# Reading a minibinder interface on YwpF

The target was YwpF, a protein from the Bacillaceae. Its binding site lay across a set of β-strands and their neighbouring loops, where hydrophobic side chains sat among acidic and basic ones.

Target sequence: MKTFRLISLEIVEENGLKHIELVDGLIINKEDDQNTWLIEVYTTPTNFEFFEKALQSQQEFIVRAVISKEDNDPVSFHIKARSVRKLETNISIMLQGTLKRTSRKNYAELLLKDLMDKGFSGDTLLNEFKEKLKNKPYLTPPSNTSTFSEGSVGM

Starting design, an 87-residue minibinder: DDEYEDFEVDEEEVKELVEEIVEKLGIDPKDVDEEVYIRVYLVWYRYRGGNGTEESLDDFVEKFIKEFGNVKDVEDLLEVILEWLEQ

Predicted starting complex, target first:
Amino acid sequence: MKTFRLISLEIVEENGLKHIELVDGLIINKEDDQNTWLIEVYTTPTNFEFFEKALQSQQEFIVRAVISKEDNDPVSFHIKARSVRKLETNISIMLQGTLKRTSRKNYAELLLKDLMDKGFSGDTLLNEFKEKLKNKPYLTPPSNTSTFSEGSVGM
Amino acid sequence: DDEYEDFEVDEEEVKELVEEIVEKLGIDPKDVDEEVYIRVYLVWYRYRGGNGTEESLDDFVEKFIKEFGNVKDVEDLLEVILEWLEQ
């Protein structure tokens, strides 16, 4: 199991991003057969009703998390609330889910076209395409200004 | 290249930690579920490394039992583990 610092967390909503204020946070890759991730969110009481309702309804979210370092690109997850607990001052929330791959058709197609336009061909095209897809490729419409990130897990 | 790297906690160490705490508190090991393991792991993670210094497992257990040694129920254990988060 690998644990990382949770730097920031946003919930993807229909009308935009809901920023969740973090007093503290940790994220766990369980490294199990189901590729389970756990996100512990220590936050202010203003978030209690939202997460309590989400827990009771088994609501599924997409969240964007910045992990380990502030300048890292956000990573997306499909999650549900697993538990919500009131503490004396704040609340502790456990989220459980899976990494949302940027497997959007458009991203892979755009990347391939971009590499071909830059003159990559043959084995160099294949190697570059594999390398770019291997890392955390995000493409969040309508933000096309971001090149996909090379967010490889350091080993 | 190292965007998601932080530090790792040995899972065997966490298992030993949980077993030691449960034994010293007199809690039935059959009442210990994954939630207890995860919560103890996160407290241990914060105690040892999240706040800047590496501490021994034995030191952590001793401090935990000194503070919460009269807890006899898994639900009460979860409550006090979470209260530690606010310290």

The binder met this site mainly through its N-terminal loop and helices 2 and 4. Each variant was made from the best design so far, called the working design, and compared with it. All structures and binding outcomes here came from prediction, and none was measured.

## The faces of helices 2 and 4

The binder bearing leucine 82 to arginine was predicted to engage the target far less tightly than the working design. In helix 4, Leu82 had rested against target Arg85 and Leu87. The variant had no reliable pose, but a positive charge beside the target's arginine was a plausible liability.

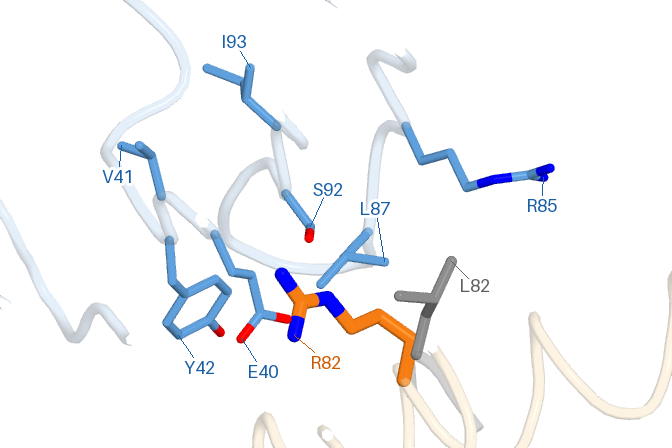
Leucine 82 to arginine, overlaid on the earlier pose near target Arg85 and Leu87, with the old side chain gray, the new one orange and target residues blue. Each close-up shows one of several predicted models, with close polar atoms joined by dashes; a bond that most other predictions lack is treated as absent in the text.

With glutamate 35 to tryptophan, the complex was predicted to be weaker. Glu35, in helix 2, had formed a salt bridge with target Arg82, which a neutral indole could not replace. The variant's placement was too uncertain to show new contacts.

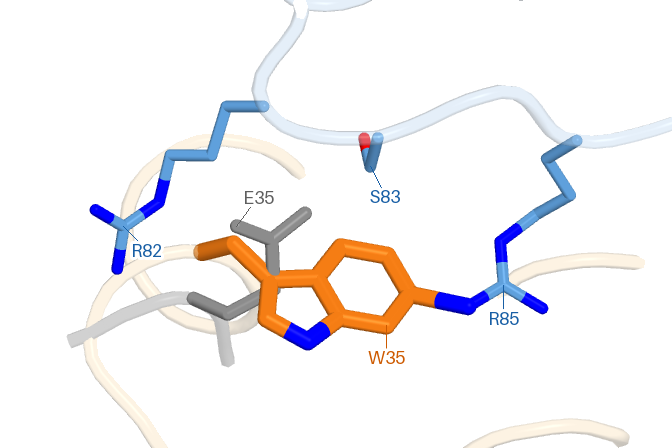
Glutamate 35 to tryptophan, with target Arg82, Ser83 and Arg85.

Relative to the working design, arginine 46 to glutamine was expected to bind much worse. Arg46 had reached from helix 2 to pair with target Asp24 and Glu40 while lying against target Leu26. No dependable pose emerged, but the shorter, uncharged glutamine presumably served this acidic patch poorly.

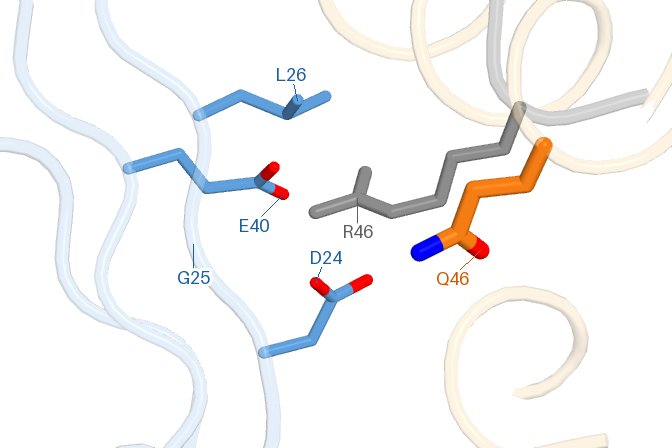
Arginine 46 to glutamine, overlaid on the earlier pose near target Asp24, Leu26 and Glu40.

The binder carrying glutamate 86 to glutamine was predicted to hold about as tightly as the working design, and the edit was not kept. Glu86 had hydrogen-bonded to target Tyr42 and the backbone of target Glu88, Thr89 and Asn90, although its charge sat close to that of Glu88. In a shifted pose, Gln86 touched only target Leu87. Relief of repulsion and new contacts from the binder's N-terminal loop may have offset the losses.

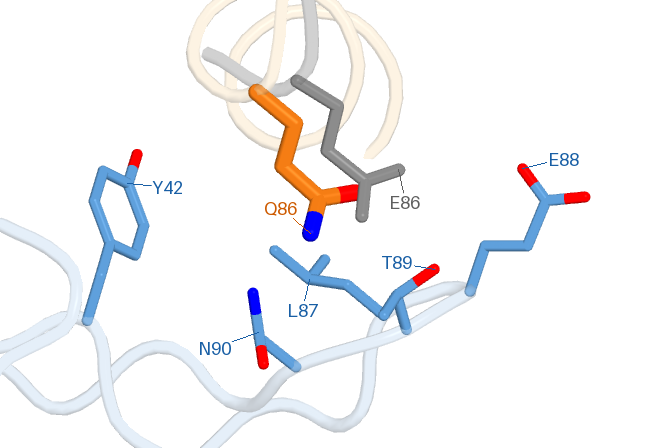
Glutamate 86 to glutamine, with target Tyr42 and the loop from Leu87 to Asn90.

The complex with leucine 85 to isoleucine was modelled as tighter, and this variant became the working design. Both side chains lay against target Tyr42, so the contacts did not explain the gain. Isoleucine branches nearer the backbone and may have fitted the ring better.

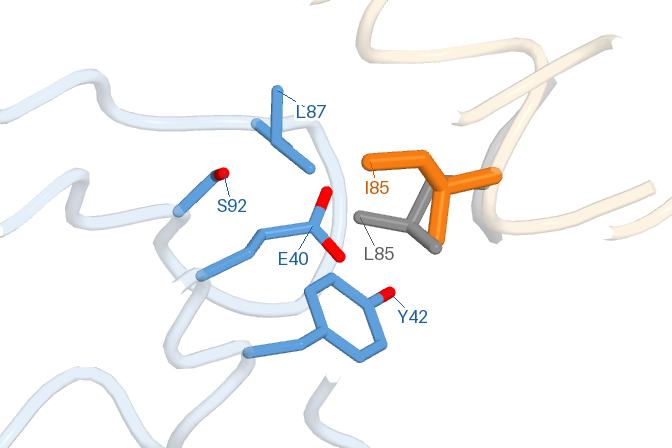
Leucine 85 to isoleucine, with target Tyr42 and Leu87.

Compared with this new working design, leucine 42 to glutamate was expected to bind worse. In helix 2, Leu42 had covered target Leu26, Ile28 and Glu40. Glu42 lost Ile28 and brought a negative charge next to Glu40, probably a poor exchange on a partly hydrophobic surface.

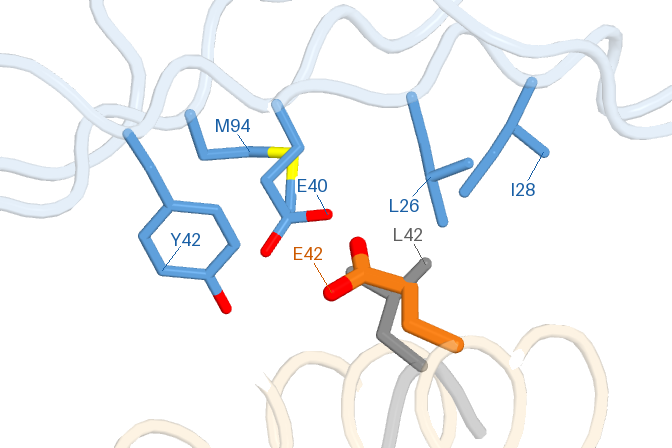
Leucine 42 to glutamate, with target Leu26, Ile28 and Glu40.

The binder bearing glutamate 83 to alanine was predicted to engage about as tightly as the working design, which stayed unchanged. Glu83, in helix 4, had touched target Leu87 and hydrogen-bonded to the backbone of target Glu88, near that residue's like charge. Ala83 made no lasting contact, so a favorable and an unfavorable interaction may have disappeared together.

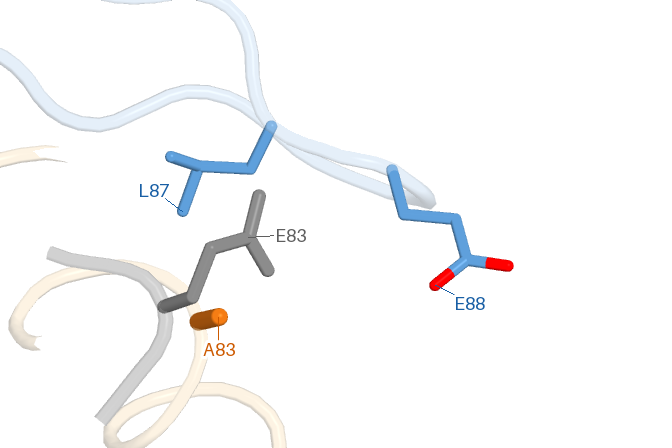
Glutamate 83 to alanine, with target Leu87 and Glu88.

With leucine 42 to asparagine, the computed complex was far weaker. Asn42 gained a hydrogen bond to target Glu40, but both it and binder Tyr41 lost contact with target Ile28. Since a neutral polar group also fared badly here, lost hydrophobic packing seemed a better general explanation than charge alone.

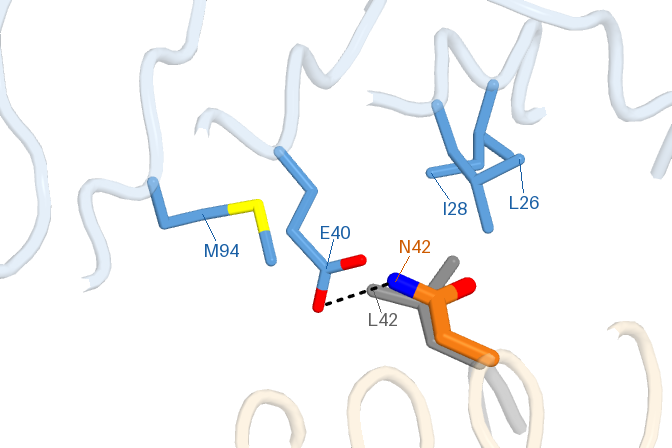
Leucine 42 to asparagine, with target Leu26, Ile28 and Glu40.

## Helix 2 and the target's N-terminal strand

Relative to the working design, a variant combining glutamate 3 to asparagine, isoleucine 38 to glutamate and tyrosine 41 to leucine was expected to bind much worse. Binder Glu3 had no stable contact at this stage, while Ile38 had leaned on target Leu38. Tyr41 had covered target Met1, Thr3 and Ile28 and hydrogen-bonded to Thr3. Adding charge to a hydrophobic contact or removing the tyrosine could each have hurt, but the pose was unresolved and the edits were not tested separately.

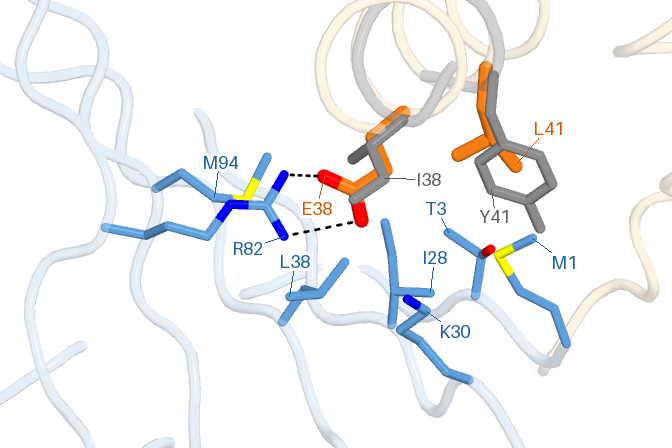
Isoleucine 38 to glutamate and tyrosine 41 to leucine, with target Met1, Thr3, Ile28 and Leu38.

The binder bearing tyrosine 45 to threonine was predicted to engage far more tightly, and it became the working design. Tyr45 had lain on target Thr3 and Leu26 and hydrogen-bonded to the Thr3 backbone, whereas Thr45 touched only Leu26. Binder Phe7 now settled against target Thr3 and Phe4 and formed a backbone-to-backbone hydrogen bond with Thr3. The smaller side chain apparently left room for the binder's loop to pair with the target's strand.

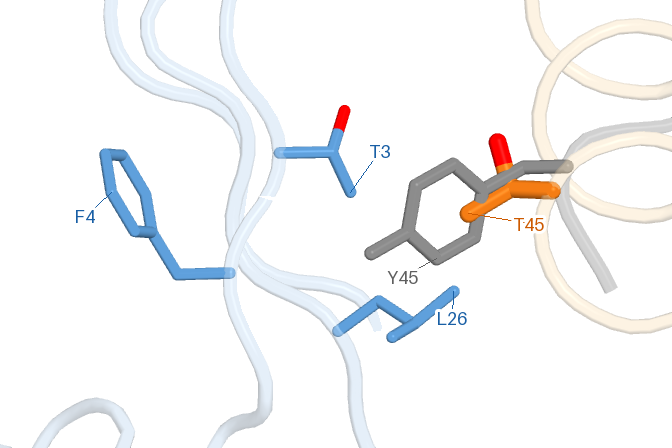
Tyrosine 45 to threonine, with target Thr3, Phe4 and Leu26.

With leucine 42 to phenylalanine, the complex was predicted to be much weaker. Phe42 kept target Leu26 and Glu40 and reached target Tyr42, but like both polar replacements it lost target Ile28. Binder Glu86 also lost hydrogen bonds to the target's backbone. This position seemed to need leucine's shape as well as its hydrophobicity.

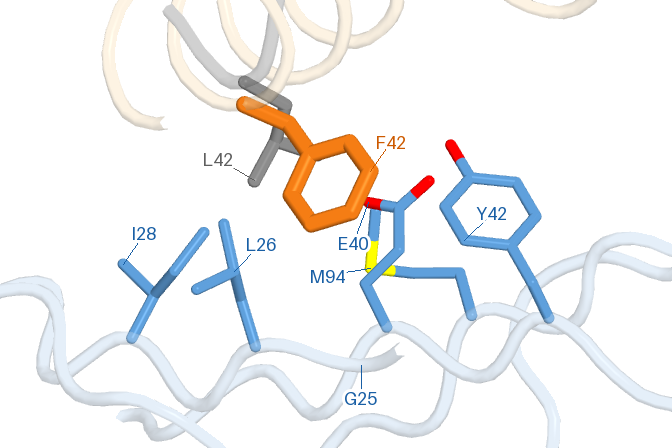
Leucine 42 to phenylalanine, with target Leu26, Ile28, Glu40 and Tyr42.

## The binder's N-terminal loop and the helices

Against the working design, the combination of tyrosine 4 to arginine, isoleucine 85 to glutamine and glutamate 86 to asparagine was expected to bind far worse. Binder Tyr4 had nestled against target residues including Phe4 and Ile67, whereas Arg4 only grazed Phe4. In the shifted pose, Gln85 left target Tyr42, and Asn86 touched that ring without Glu86's hydrogen bonds. Contacts thinned at both ends of the interface, and no single edit could be blamed.

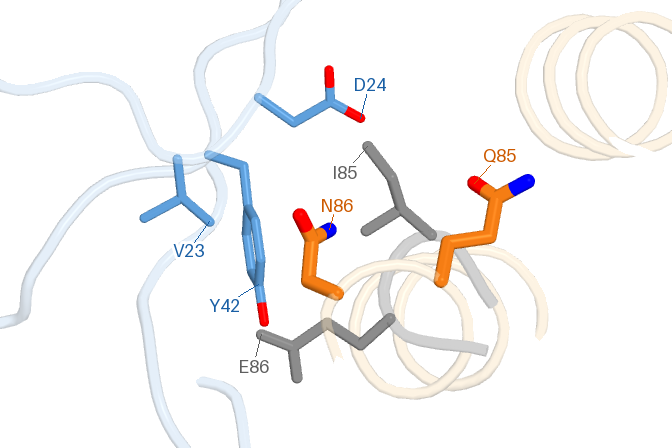
Isoleucine 85 to glutamine and glutamate 86 to asparagine, with the old binder overlaid on the new pose near target Val23, Asp24 and Tyr42.

The binder bearing phenylalanine 7 to leucine, leucine 78 to glutamate and glutamate 79 to aspartate was predicted to engage more tightly, and all three edits entered the working design. Leu7 gave up target Leu26 but kept the backbone pairing with target Thr3 and the packing along Thr3, Phe4 and Arg5. In helix 4, position 78 stayed clear of the target, while Asp79 formed a salt bridge with target Arg85 that Glu79 had not. Binder Asp6 also gained a hydrogen bond to the Thr3 backbone. These additions may have helped, but the credit belonged to the group.

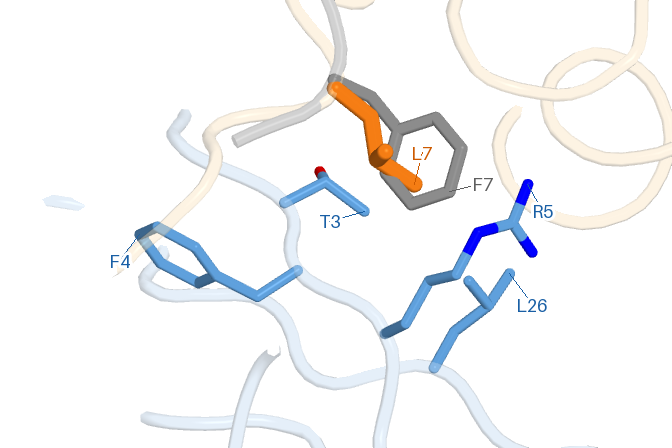
Phenylalanine 7 to leucine, with target Thr3, Phe4, Arg5 and Leu26.

With aspartate 2 to arginine, glutamate 3 to alanine and arginine 46 to valine, the modelled complex was weaker. Arg2 lost Asp2's contacts with target Asn72 and Asp73 and only brushed target Lys69. Ala3 kept a backbone hydrogen bond to Asn72 but lost the salt bridge to Lys69. Val46 gave up the salt bridges to target Asp24 and Glu40. That loss echoed the earlier glutamine variant, although its share of this result was unknown.

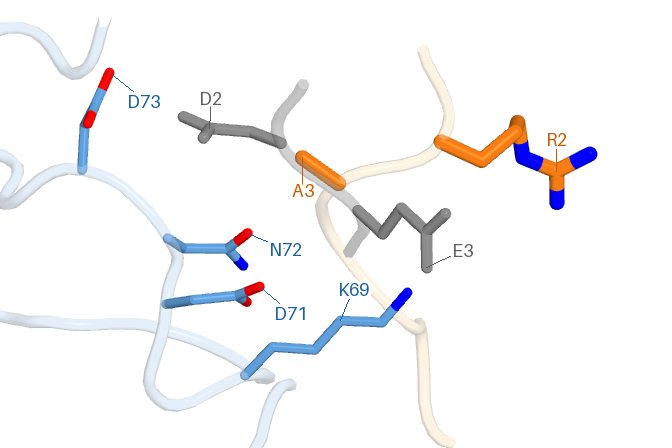
Aspartate 2 to arginine and glutamate 3 to alanine, with target Lys69, Asn72 and Asp73.

Relative to the working design, glutamate 11 to leucine, glutamate 34 to arginine and arginine 39 to tryptophan together were expected to bind much worse. Glu11, in helix 1, had hydrogen-bonded to the backbone of target Met1, and Glu34 had paired with target Lys30 and Arg82. Arg39 had by then been sitting near the like charge of target Arg85. Reversing the charge at position 34 was a plausible problem, but the variant had no trustworthy pose and the effects could not be separated.

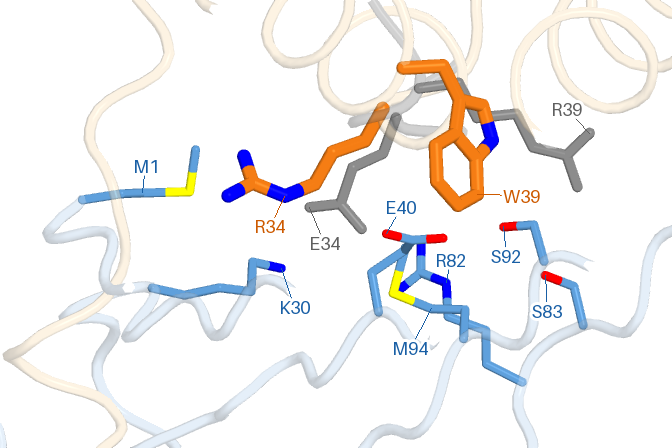
Glutamate 34 to arginine and arginine 39 to tryptophan, overlaid on the earlier pose near target Lys30, Glu40 and Arg82.

The binder bearing tyrosine 37 to arginine was predicted to engage far less tightly. Tyr37, in helix 2, had rested on target Met1, while Arg37 found no persistent partner. An aromatic ring suits methionine's nonpolar side chain, though this modest contact did not fully explain so large a drop.

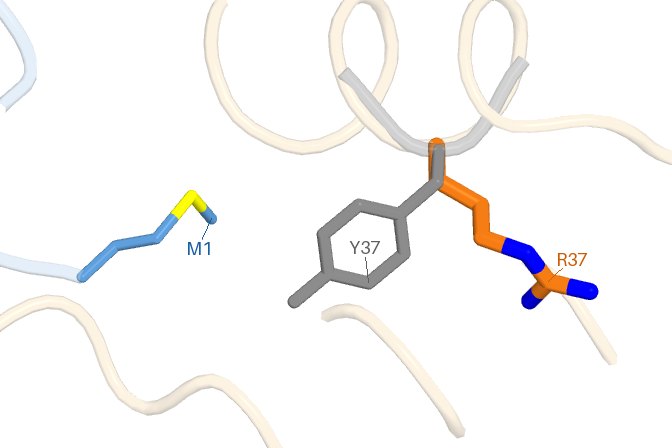
Tyrosine 37 to arginine, with target Met1.

With isoleucine 85 to tryptophan, the complex was predicted to be weaker. Trp85 still lay against target Tyr42, but binder Leu42 lost target Ile28. The bulky ring may have disturbed the seating of the neighbouring helix.

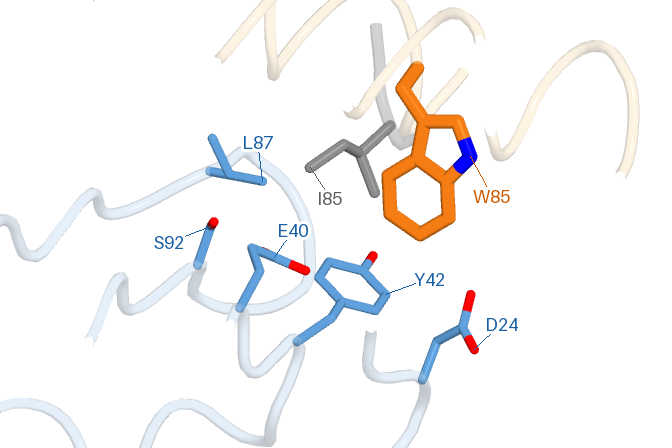
Isoleucine 85 to tryptophan, with target Glu40, Tyr42 and Leu87.

## The interface as a whole

The best design carried leucine 85 to isoleucine, tyrosine 45 to threonine, phenylalanine 7 to leucine, leucine 78 to glutamate and glutamate 79 to aspartate. Its interface was modelled with confidence, and it was predicted to bind far better than the start.

Final design: DDEYEDLEVDEEEVKELVEEIVEKLGIDPKDVDEEVYIRVYLVWTRYRGGNGTEESLDDFVEKFIKEFGNVKDVEDLEDVILEWIEQ

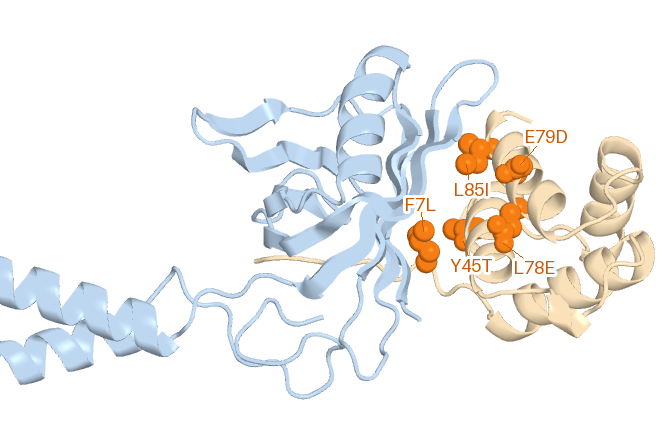
The final complex, with the target pale blue, the binder pale orange and side chains that differ from the start shown as orange spheres.

The predictions favored a hydrophobic core of well-fitted side chains. Binder Leu42 covered target Leu26 and Ile28, Tyr37 lay on target Met1, Leu82 on target Arg85, and Ile85 on target Tyr42. A small threonine at binder position 45 appeared to let the N-terminal loop pair with the backbone of target Thr3. Binder Tyr4, Ile38 and Tyr41 added packing, though they were changed only in groups.

Around that core, the predictions favored complementary charges: binder Arg46 facing target Asp24 and Glu40, and Glu35 facing target Arg82. Binder Glu34 and Asp79 fitted the same pattern on less direct evidence, while positions 83 and 86 each tolerated a neutral replacement. The predictions argued against polar or aromatic replacements at binder position 42, large rings at 45 and 85, arginine at 37 and 82, and removing the charges at 35 and 46.